# Side-chain changes at a nanobody interface with a DUF2849 protein

The starting design is a 118-residue nanobody (VHH) that sits against a DUF2849 domain-containing protein from Alphaproteobacteria, mainly through its CDR3 loop.

Target sequence: MARAFRPVVLTANDLVEGDVVWWTGTVWSRDVAEAAVFETPEAAEAAEAALNTPEHAACTVGIVRVEVEMRDGAPFPTLRREQIRAERRPTFDYLPTSKVSEAA

Starting nanobody: QVQLQESGGGLVQPGGSLRLSCAASGSLSSNNVMGWYRQVPGKERELVATITSGGGTNFADSARGRFTISRGNAKNTVYLQMNNLKPEDTAVYYCWSLGFSRYAKITWGQGTQVTVSS

The two are predicted to dock like this:
């Protein structure tokens, strides 16, 4: 059976720092909970096209749609790879202090 | 809530120009995206142009170089200037706006007919 359209958010990586970022509708945020949620494919297409400009290409790379579901009023990626990105874990986040072990 | 009203459509000869206008009324947030969409009956719809509240623009390949998009001084009106029109530009043109609260919600205008024919 064809799947109904599921909500999406837009994600990218900061061009300079490489950090995972999520589009809020006005700015890029490191917190997926602040991401704008698109409930129709037309809205997502329009937003993605609006971000395809020289000023955004100068600061982000890899703008893509990520399927989400709503948990406690905030978007939650449905794919594990994107859940890991939303936790903001660097590839080398092993640090010797206990305060870092829980940060994402 | 936002309401959109298009105007400026009509019949024009190939190579001609038209300027479409879209007036937004109601609660248009200061941070928004607006743009134009077109549909030829029986074919897939096509996103034509976008403009952000900061003035950034983007265009479909079919429109790039021939169309420009701009905002009025109060930012509640958006214009699509269409130059060097071709018969394949014939379509119903829809204004839209993308507003944000928690959910990005698109609002559509009623559409205006553009016909390019000799």

Numbering is sequential along each chain and follows no antibody scheme. In CDR3, R102 and A104 form backbone hydrogen bonds with target V37, while binder L98, F100 and A104 gather around target F38. CDR1, CDR2 and framework residues help cover the adjoining alanine-rich target helix, from E42 to A50.

All structures and binding effects described here are computed, not measured. Each round changes the parent, the best design up to that point.

## Round 1: F100V

The binder is modified through F100V, and its predicted affinity holds about steady. Valine keeps contact with target G25 and trades A36 and F38 for T26. Phenylalanine apparently offers little net advantage over the smaller side chain, and the parent stays.

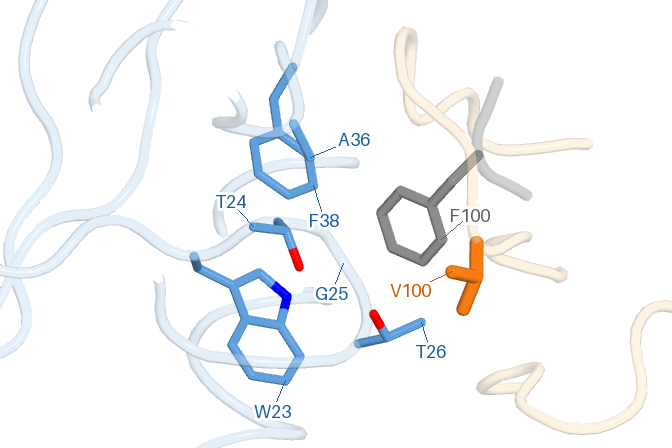
F100V is shown near target G25, T26, A36 and F38, with the old side chain gray, the new one orange and target residues blue. These views use one predicted model apiece and draw its polar contacts as dashes; the discussion ignores those that don't recur across predictions.

## Round 2: Y103S+I106V

With Y103S+I106V, the binder is expected to bind less strongly. In the parent, Y103 lies against target V37, E39 and M70, and binder I106 against target E42 and A43. Shortening both may bury less surface, but the variant has no reliable modelled placement to confirm this.

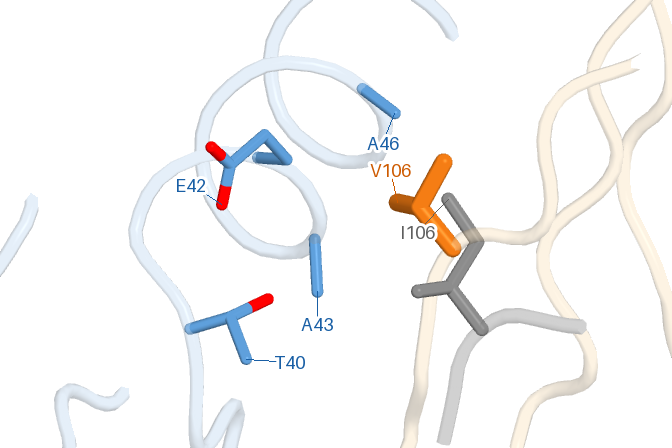
I106V is shown beside target E42, A43 and A46.

## Round 3: L98F

What L98F produces is weaker predicted binding. Leucine fits among target F38, A43 and A47, where a rigid aromatic ring may be too bulky. This remains an inference, since the variant's position on the target is uncertain.

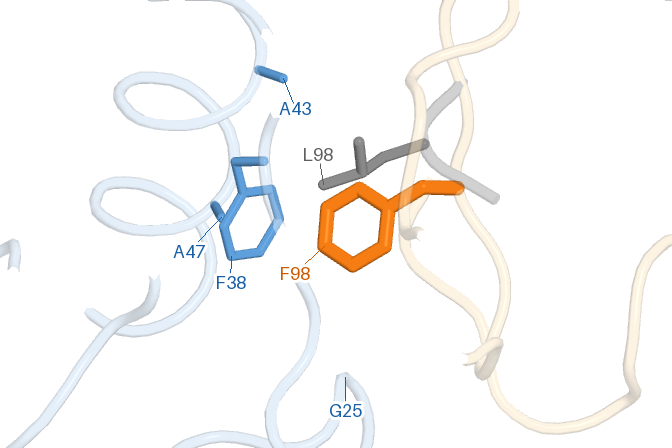
L98F is shown among target F38, A43 and A47.

## Round 4: F100Y+S101G

F100Y+S101G pushes predicted binding upward. Tyrosine retains the ring's contacts with target G25, A36 and F38, and also touches and hydrogen-bonds to W23. Binder position 101 has no stable contact before or after. The added hydroxyl is a plausible cause, but glycine could also ease the loop's turn, and the effects are not separated. Both changes are carried forward.

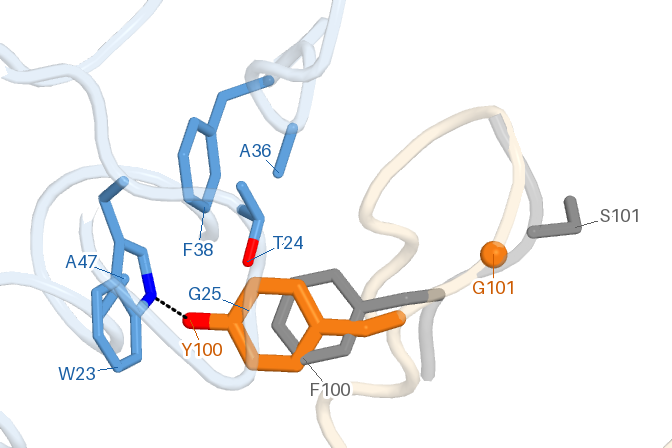
F100Y+S101G is shown with target W23, G25, A36 and F38.

## Round 5: Y100T+Y103M

The Y100T+Y103M variant has weaker computed binding than the parent. Threonine keeps no lasting contact with the target, giving up the hydrogen bond to W23. Methionine still meets target V37 and E39 but misses M70. Either loss could contribute.

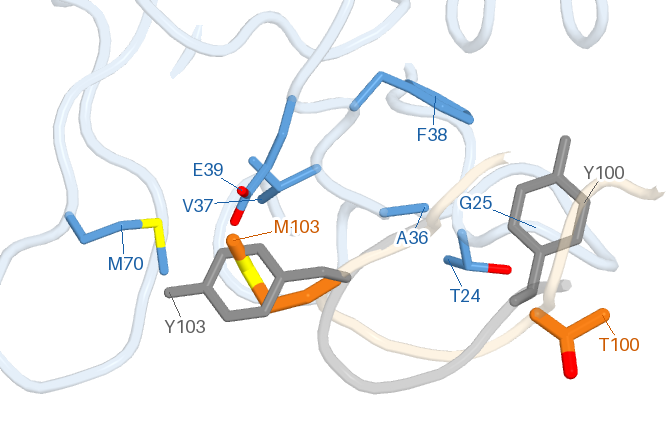
Y100T+Y103M is shown with target G25, V37, F38, E39 and M70.

## Round 6: I106M

When I106M is modelled, the complex is stabilized. Both side chains rest against target E42 and A43, so contact partners alone do not explain the gain. Flexible, unbranched methionine may follow the helix surface more closely. M106 joins the parent.

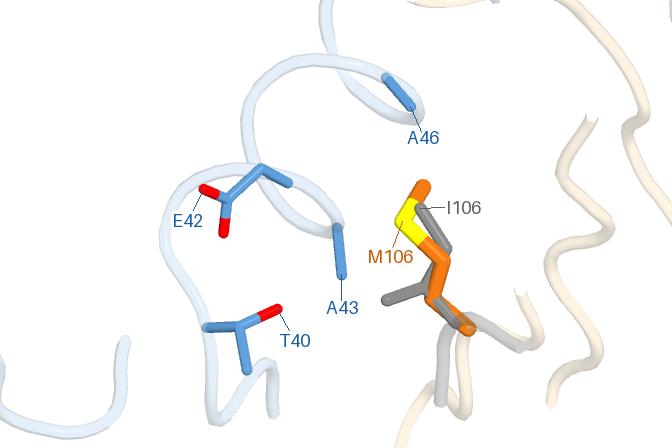
I106M is shown next to target T40, E42 and A43.

## Round 7: Y100L+Y103E

The binder is modified through Y100L+Y103E, and its predicted affinity falls sharply. Leucine only grazes target G25 and T26. Glutamate loses target V37 and E39, possibly repelled by the latter's like charge. Binder R102 also loses its hydrogen bonds to the backbone of target A35 and V37, suggesting that the disturbance spreads along CDR3.

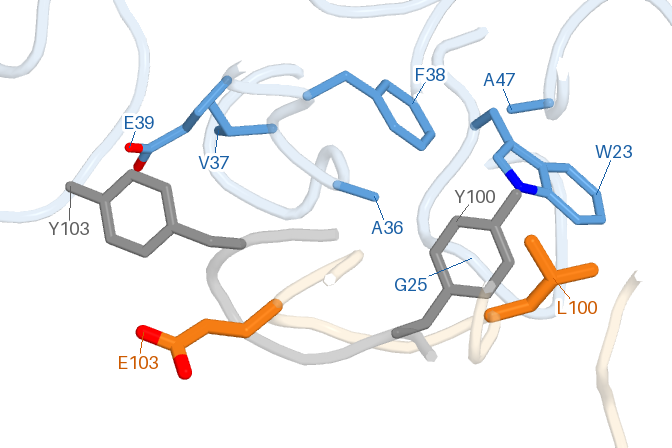
Y100L+Y103E is shown with target W23, G25, V37 and E39.

## Round 8: Y100I+R102F

If the parent receives Y100I+R102F, it is expected to bind far less strongly. Of tyrosine's target partners, isoleucine keeps only G25. Phenylalanine preserves the backbone pairing with target V37, but its ring cannot replace arginine's hydrogen bonds to the backbone of target A33, A35 and G73.

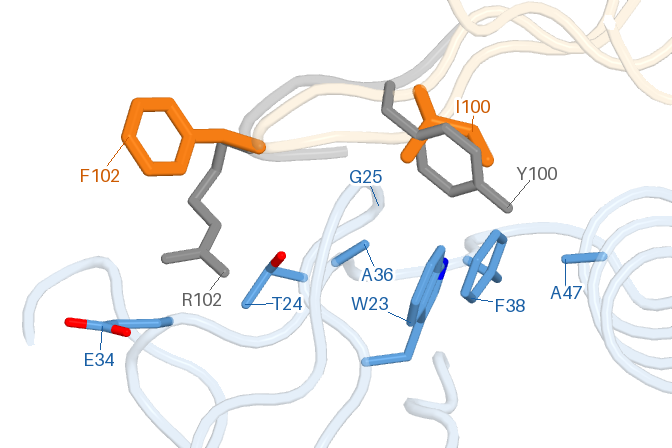
Y100I+R102F is shown with target W23, G25, E34 and F38.

## Round 9: V33I+Y100H

What V33I+Y100H produces is weaker modelled binding. Binder position 33 meets target A50 with either side chain. Histidine, though aromatic and polar, merely brushes target T26 and may be too short to bond with W23. Binder N31 also loses a hydrogen bond to the backbone of target G25.

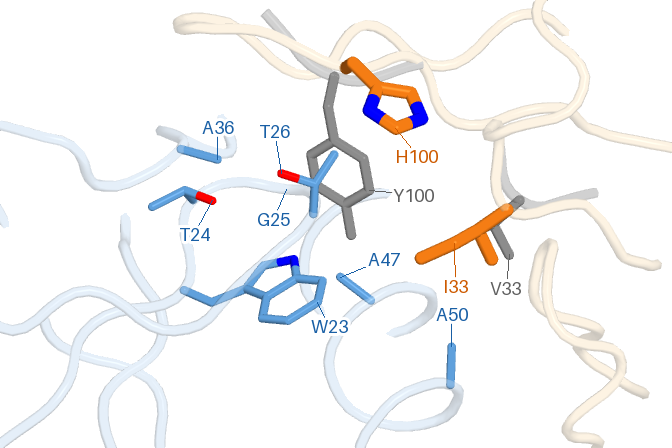
V33I+Y100H is shown with target W23, G25, T26 and A50.

## Round 10: K105T

K105T leaves predicted binding essentially where it is. Neither lysine nor threonine engages the target consistently, which probably explains why removing the charge matters little. The parent keeps K105.

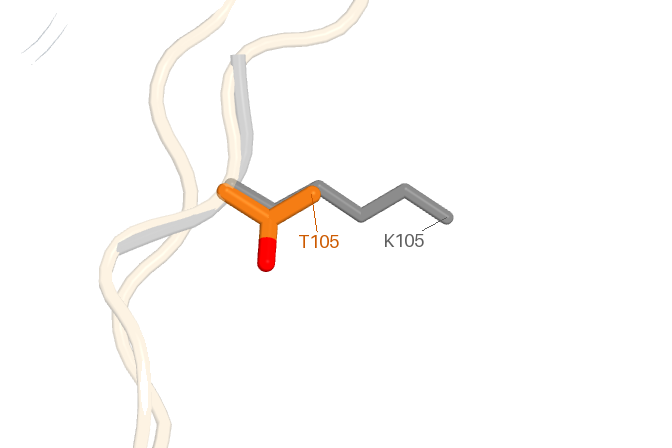
K105T is shown with no target residue close enough to draw.

## Round 11: T52V+Y100H

For the T52V+Y100H variant, computed binding is weaker than the parent's. Valine makes fuller contact with target A50 than threonine does, but histidine again gives up target W23, A36 and F38. Binder N31 also loses target G25 and T26. Any benefit at the helix seems outweighed by these losses.

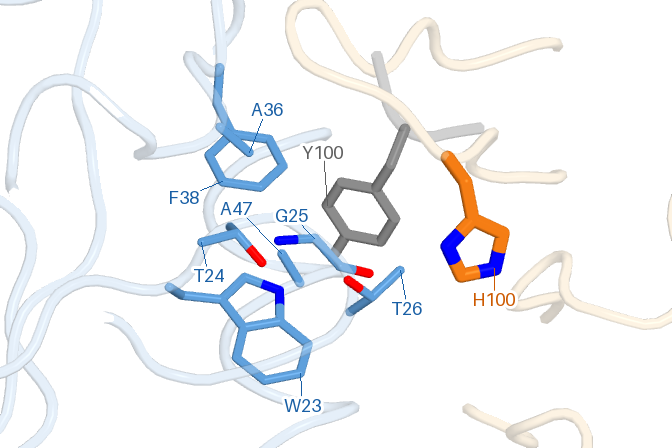
Y100H is shown near target W23, G25, T26 and F38.

## Round 12: N58T+G99E

Modelling N58T+G99E gives a more stable complex. In CDR2, threonine keeps the hydrogen bond to the backbone of target A49 and adds contact with A50, a small nonpolar surface that may suit its methyl group. Binder position 99 has no persistent contact in either form, although an indirect effect on the loop remains possible. Both changes enter the parent.

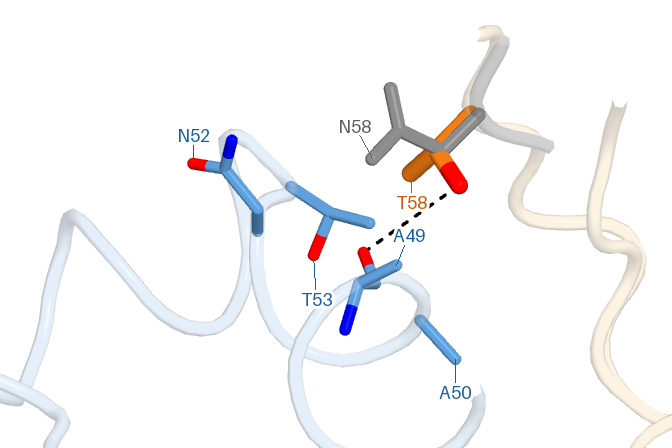
N58T is shown beside target A49, A50, N52 and T53.

## Round 13: R102L+Y103H

The binder is altered through R102L+Y103H, and its expected affinity falls. Leucine only skims the surface, and the hydrogen bonds to the backbone of target A33, A35, V37 and G73 disappear. Histidine gains a hydrogen bond to target E39 but loses V37 and M70, and the new bond apparently does not compensate.

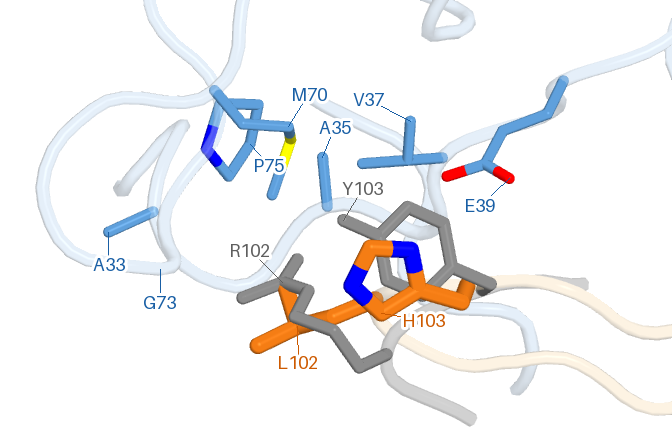
R102L+Y103H is shown with target A33, A35, V37, E39, M70 and G73.

## Round 14: L98M+Y100M

With L98M+Y100M, the binder is predicted to bind far less strongly. M98 adds target F38 and A46 to leucine's partners, and binder M100 still reaches target W23, though without a hydrogen bond. Binder R102 loses its bond to target A35, and binder Y103 leaves target E39. Broad nonpolar contact seems a poor substitute for these specific interactions.

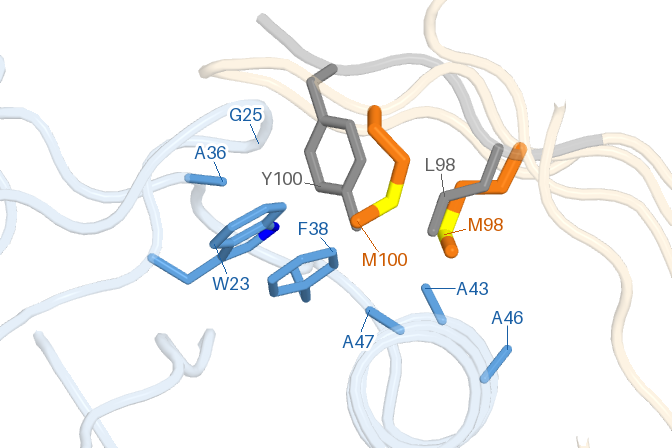
L98M+Y100M is shown with target W23, F38, A43, A46 and A47.

## Round 15: V33I+L98E

What V33I+L98E produces is much weaker predicted binding, with no dependable placement on the target. In the parent, V33 meets target A50, and binder L98 lies against target A43 and A47. Burying a carboxylate against those alanines would probably be costly, although the two changes are not separated.

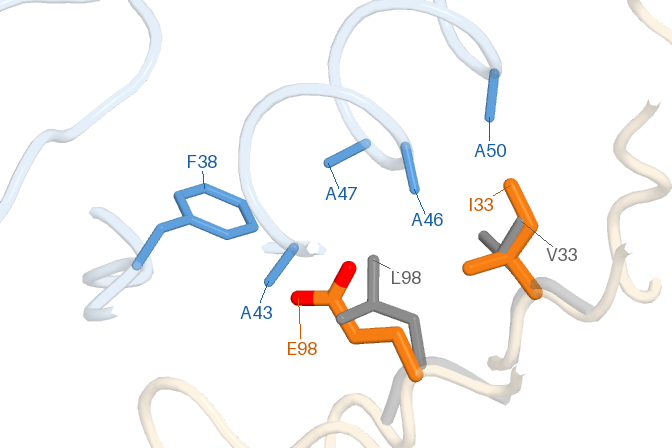
V33I+L98E is laid onto the parent's pose, near target F38, A43, A47 and A50.

## Round 16: Y100S

Y100S pushes predicted binding steeply downward. Serine keeps target G25 but loses W23, A36 and F38, and binder N31 loses its hydrogen bond to target G25. This single change isolates the importance of tyrosine in this parent, and suggests that a hydroxyl needs the ring to carry it to target W23.

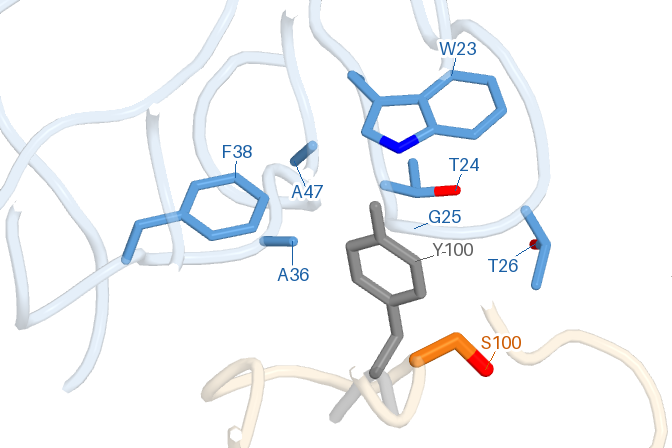
Y100S is shown with target W23, G25, A36 and F38.

## Round 17: G101R+Y103I

The G101R+Y103I variant has computed binding on par with the parent's. Arginine, like glycine, makes only glancing contact with target A36. Isoleucine holds target V37 and E39 without M70, while binder Y37 and R102 lose hydrogen bonds to the backbone of target E42 and A35, respectively. These losses appear tolerable in this combination, but the parent is retained.

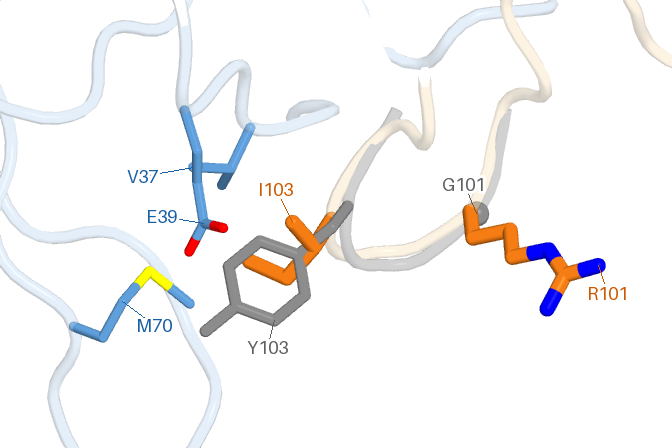
G101R+Y103I is shown with target V37, E39 and M70.

## Round 18: T58N+M106I

When T58N+M106I is modelled, the complex is destabilized. Both changes restore starting residues. Asparagine still bonds to the backbone of target A49 but loses the close fit against A49 and A50, while isoleucine keeps target E42 and A43. The result agrees with rounds 6 and 12, without isolating binder position 58.

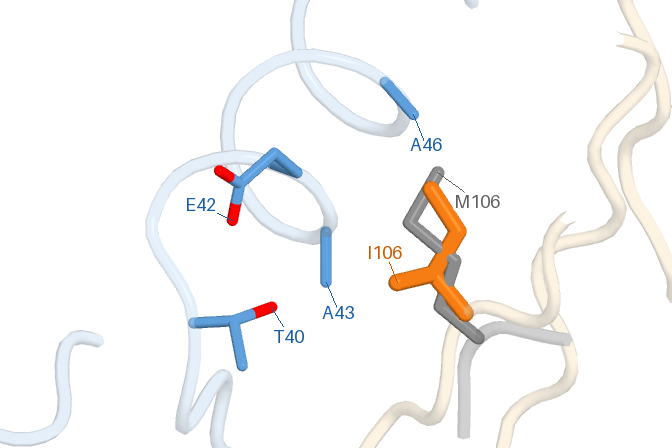
M106I is shown beside target E42, A43 and A46.

## Round 19: T58S+L98A

The binder is modified through T58S+L98A, and its predicted affinity drops greatly. Serine lacks threonine's methyl group near target A49 and A50, and alanine is probably too short to fill leucine's place at target A43 and A47. Lost nonpolar contact is a tentative explanation, because the variant cannot be placed with confidence.

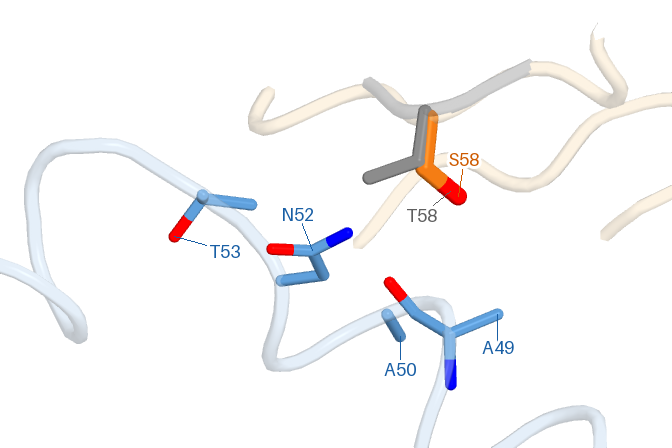
T58S is laid onto the parent's pose, beside target A49, A50 and N52.

## The final design and what the target favors

The best design is the parent established in round 12, carrying N58T+G99E+F100Y+S101G+I106M. It is predicted to bind far better than the starting design, and its modelled interface is moderately confident.

Final nanobody: QVQLQESGGGLVQPGGSLRLSCAASGSLSSNNVMGWYRQVPGKERELVATITSGGGTTFADSARGRFTISRGNAKNTVYLQMNNLKPEDTAVYYCWSLEYGRYAKMTWGQGTQVTVSS

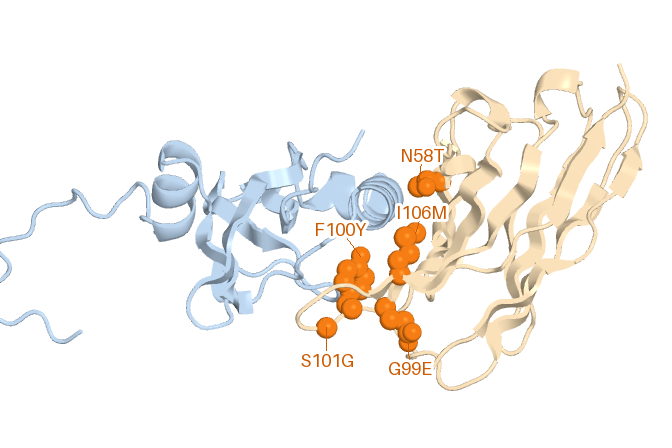
The whole final complex is shown with the target pale blue, the binder pale orange and the side chains that differ from the start as orange spheres.

The predictions favor a CDR3 that combines well-placed hydrogen bonds with closely fitted nonpolar side chains. Binder position 100 does best with tyrosine, which lies across target G25, A36 and F38 and bonds to W23. Arginine is favored at binder position 102, where it bonds to the target backbone, although its replacements are tested only alongside other changes. Binder position 103 appears to suit a sizeable hydrophobic residue against target V37, with isoleucine tolerated alongside G101R.

Along the target helix, the predictions favor leucine at binder position 98, methionine at 106 and, less certainly, threonine at 58. Binder positions 99, 101 and 105 make little direct contact and look more permissive.

The predictions argue against replacing binder Y100 or R102, and against serine, glutamate or histidine at 103, each seen only in a paired change. They also discourage altering binder L98: every variant with a bulkier, smaller, more flexible or charged residue there has weaker predicted binding.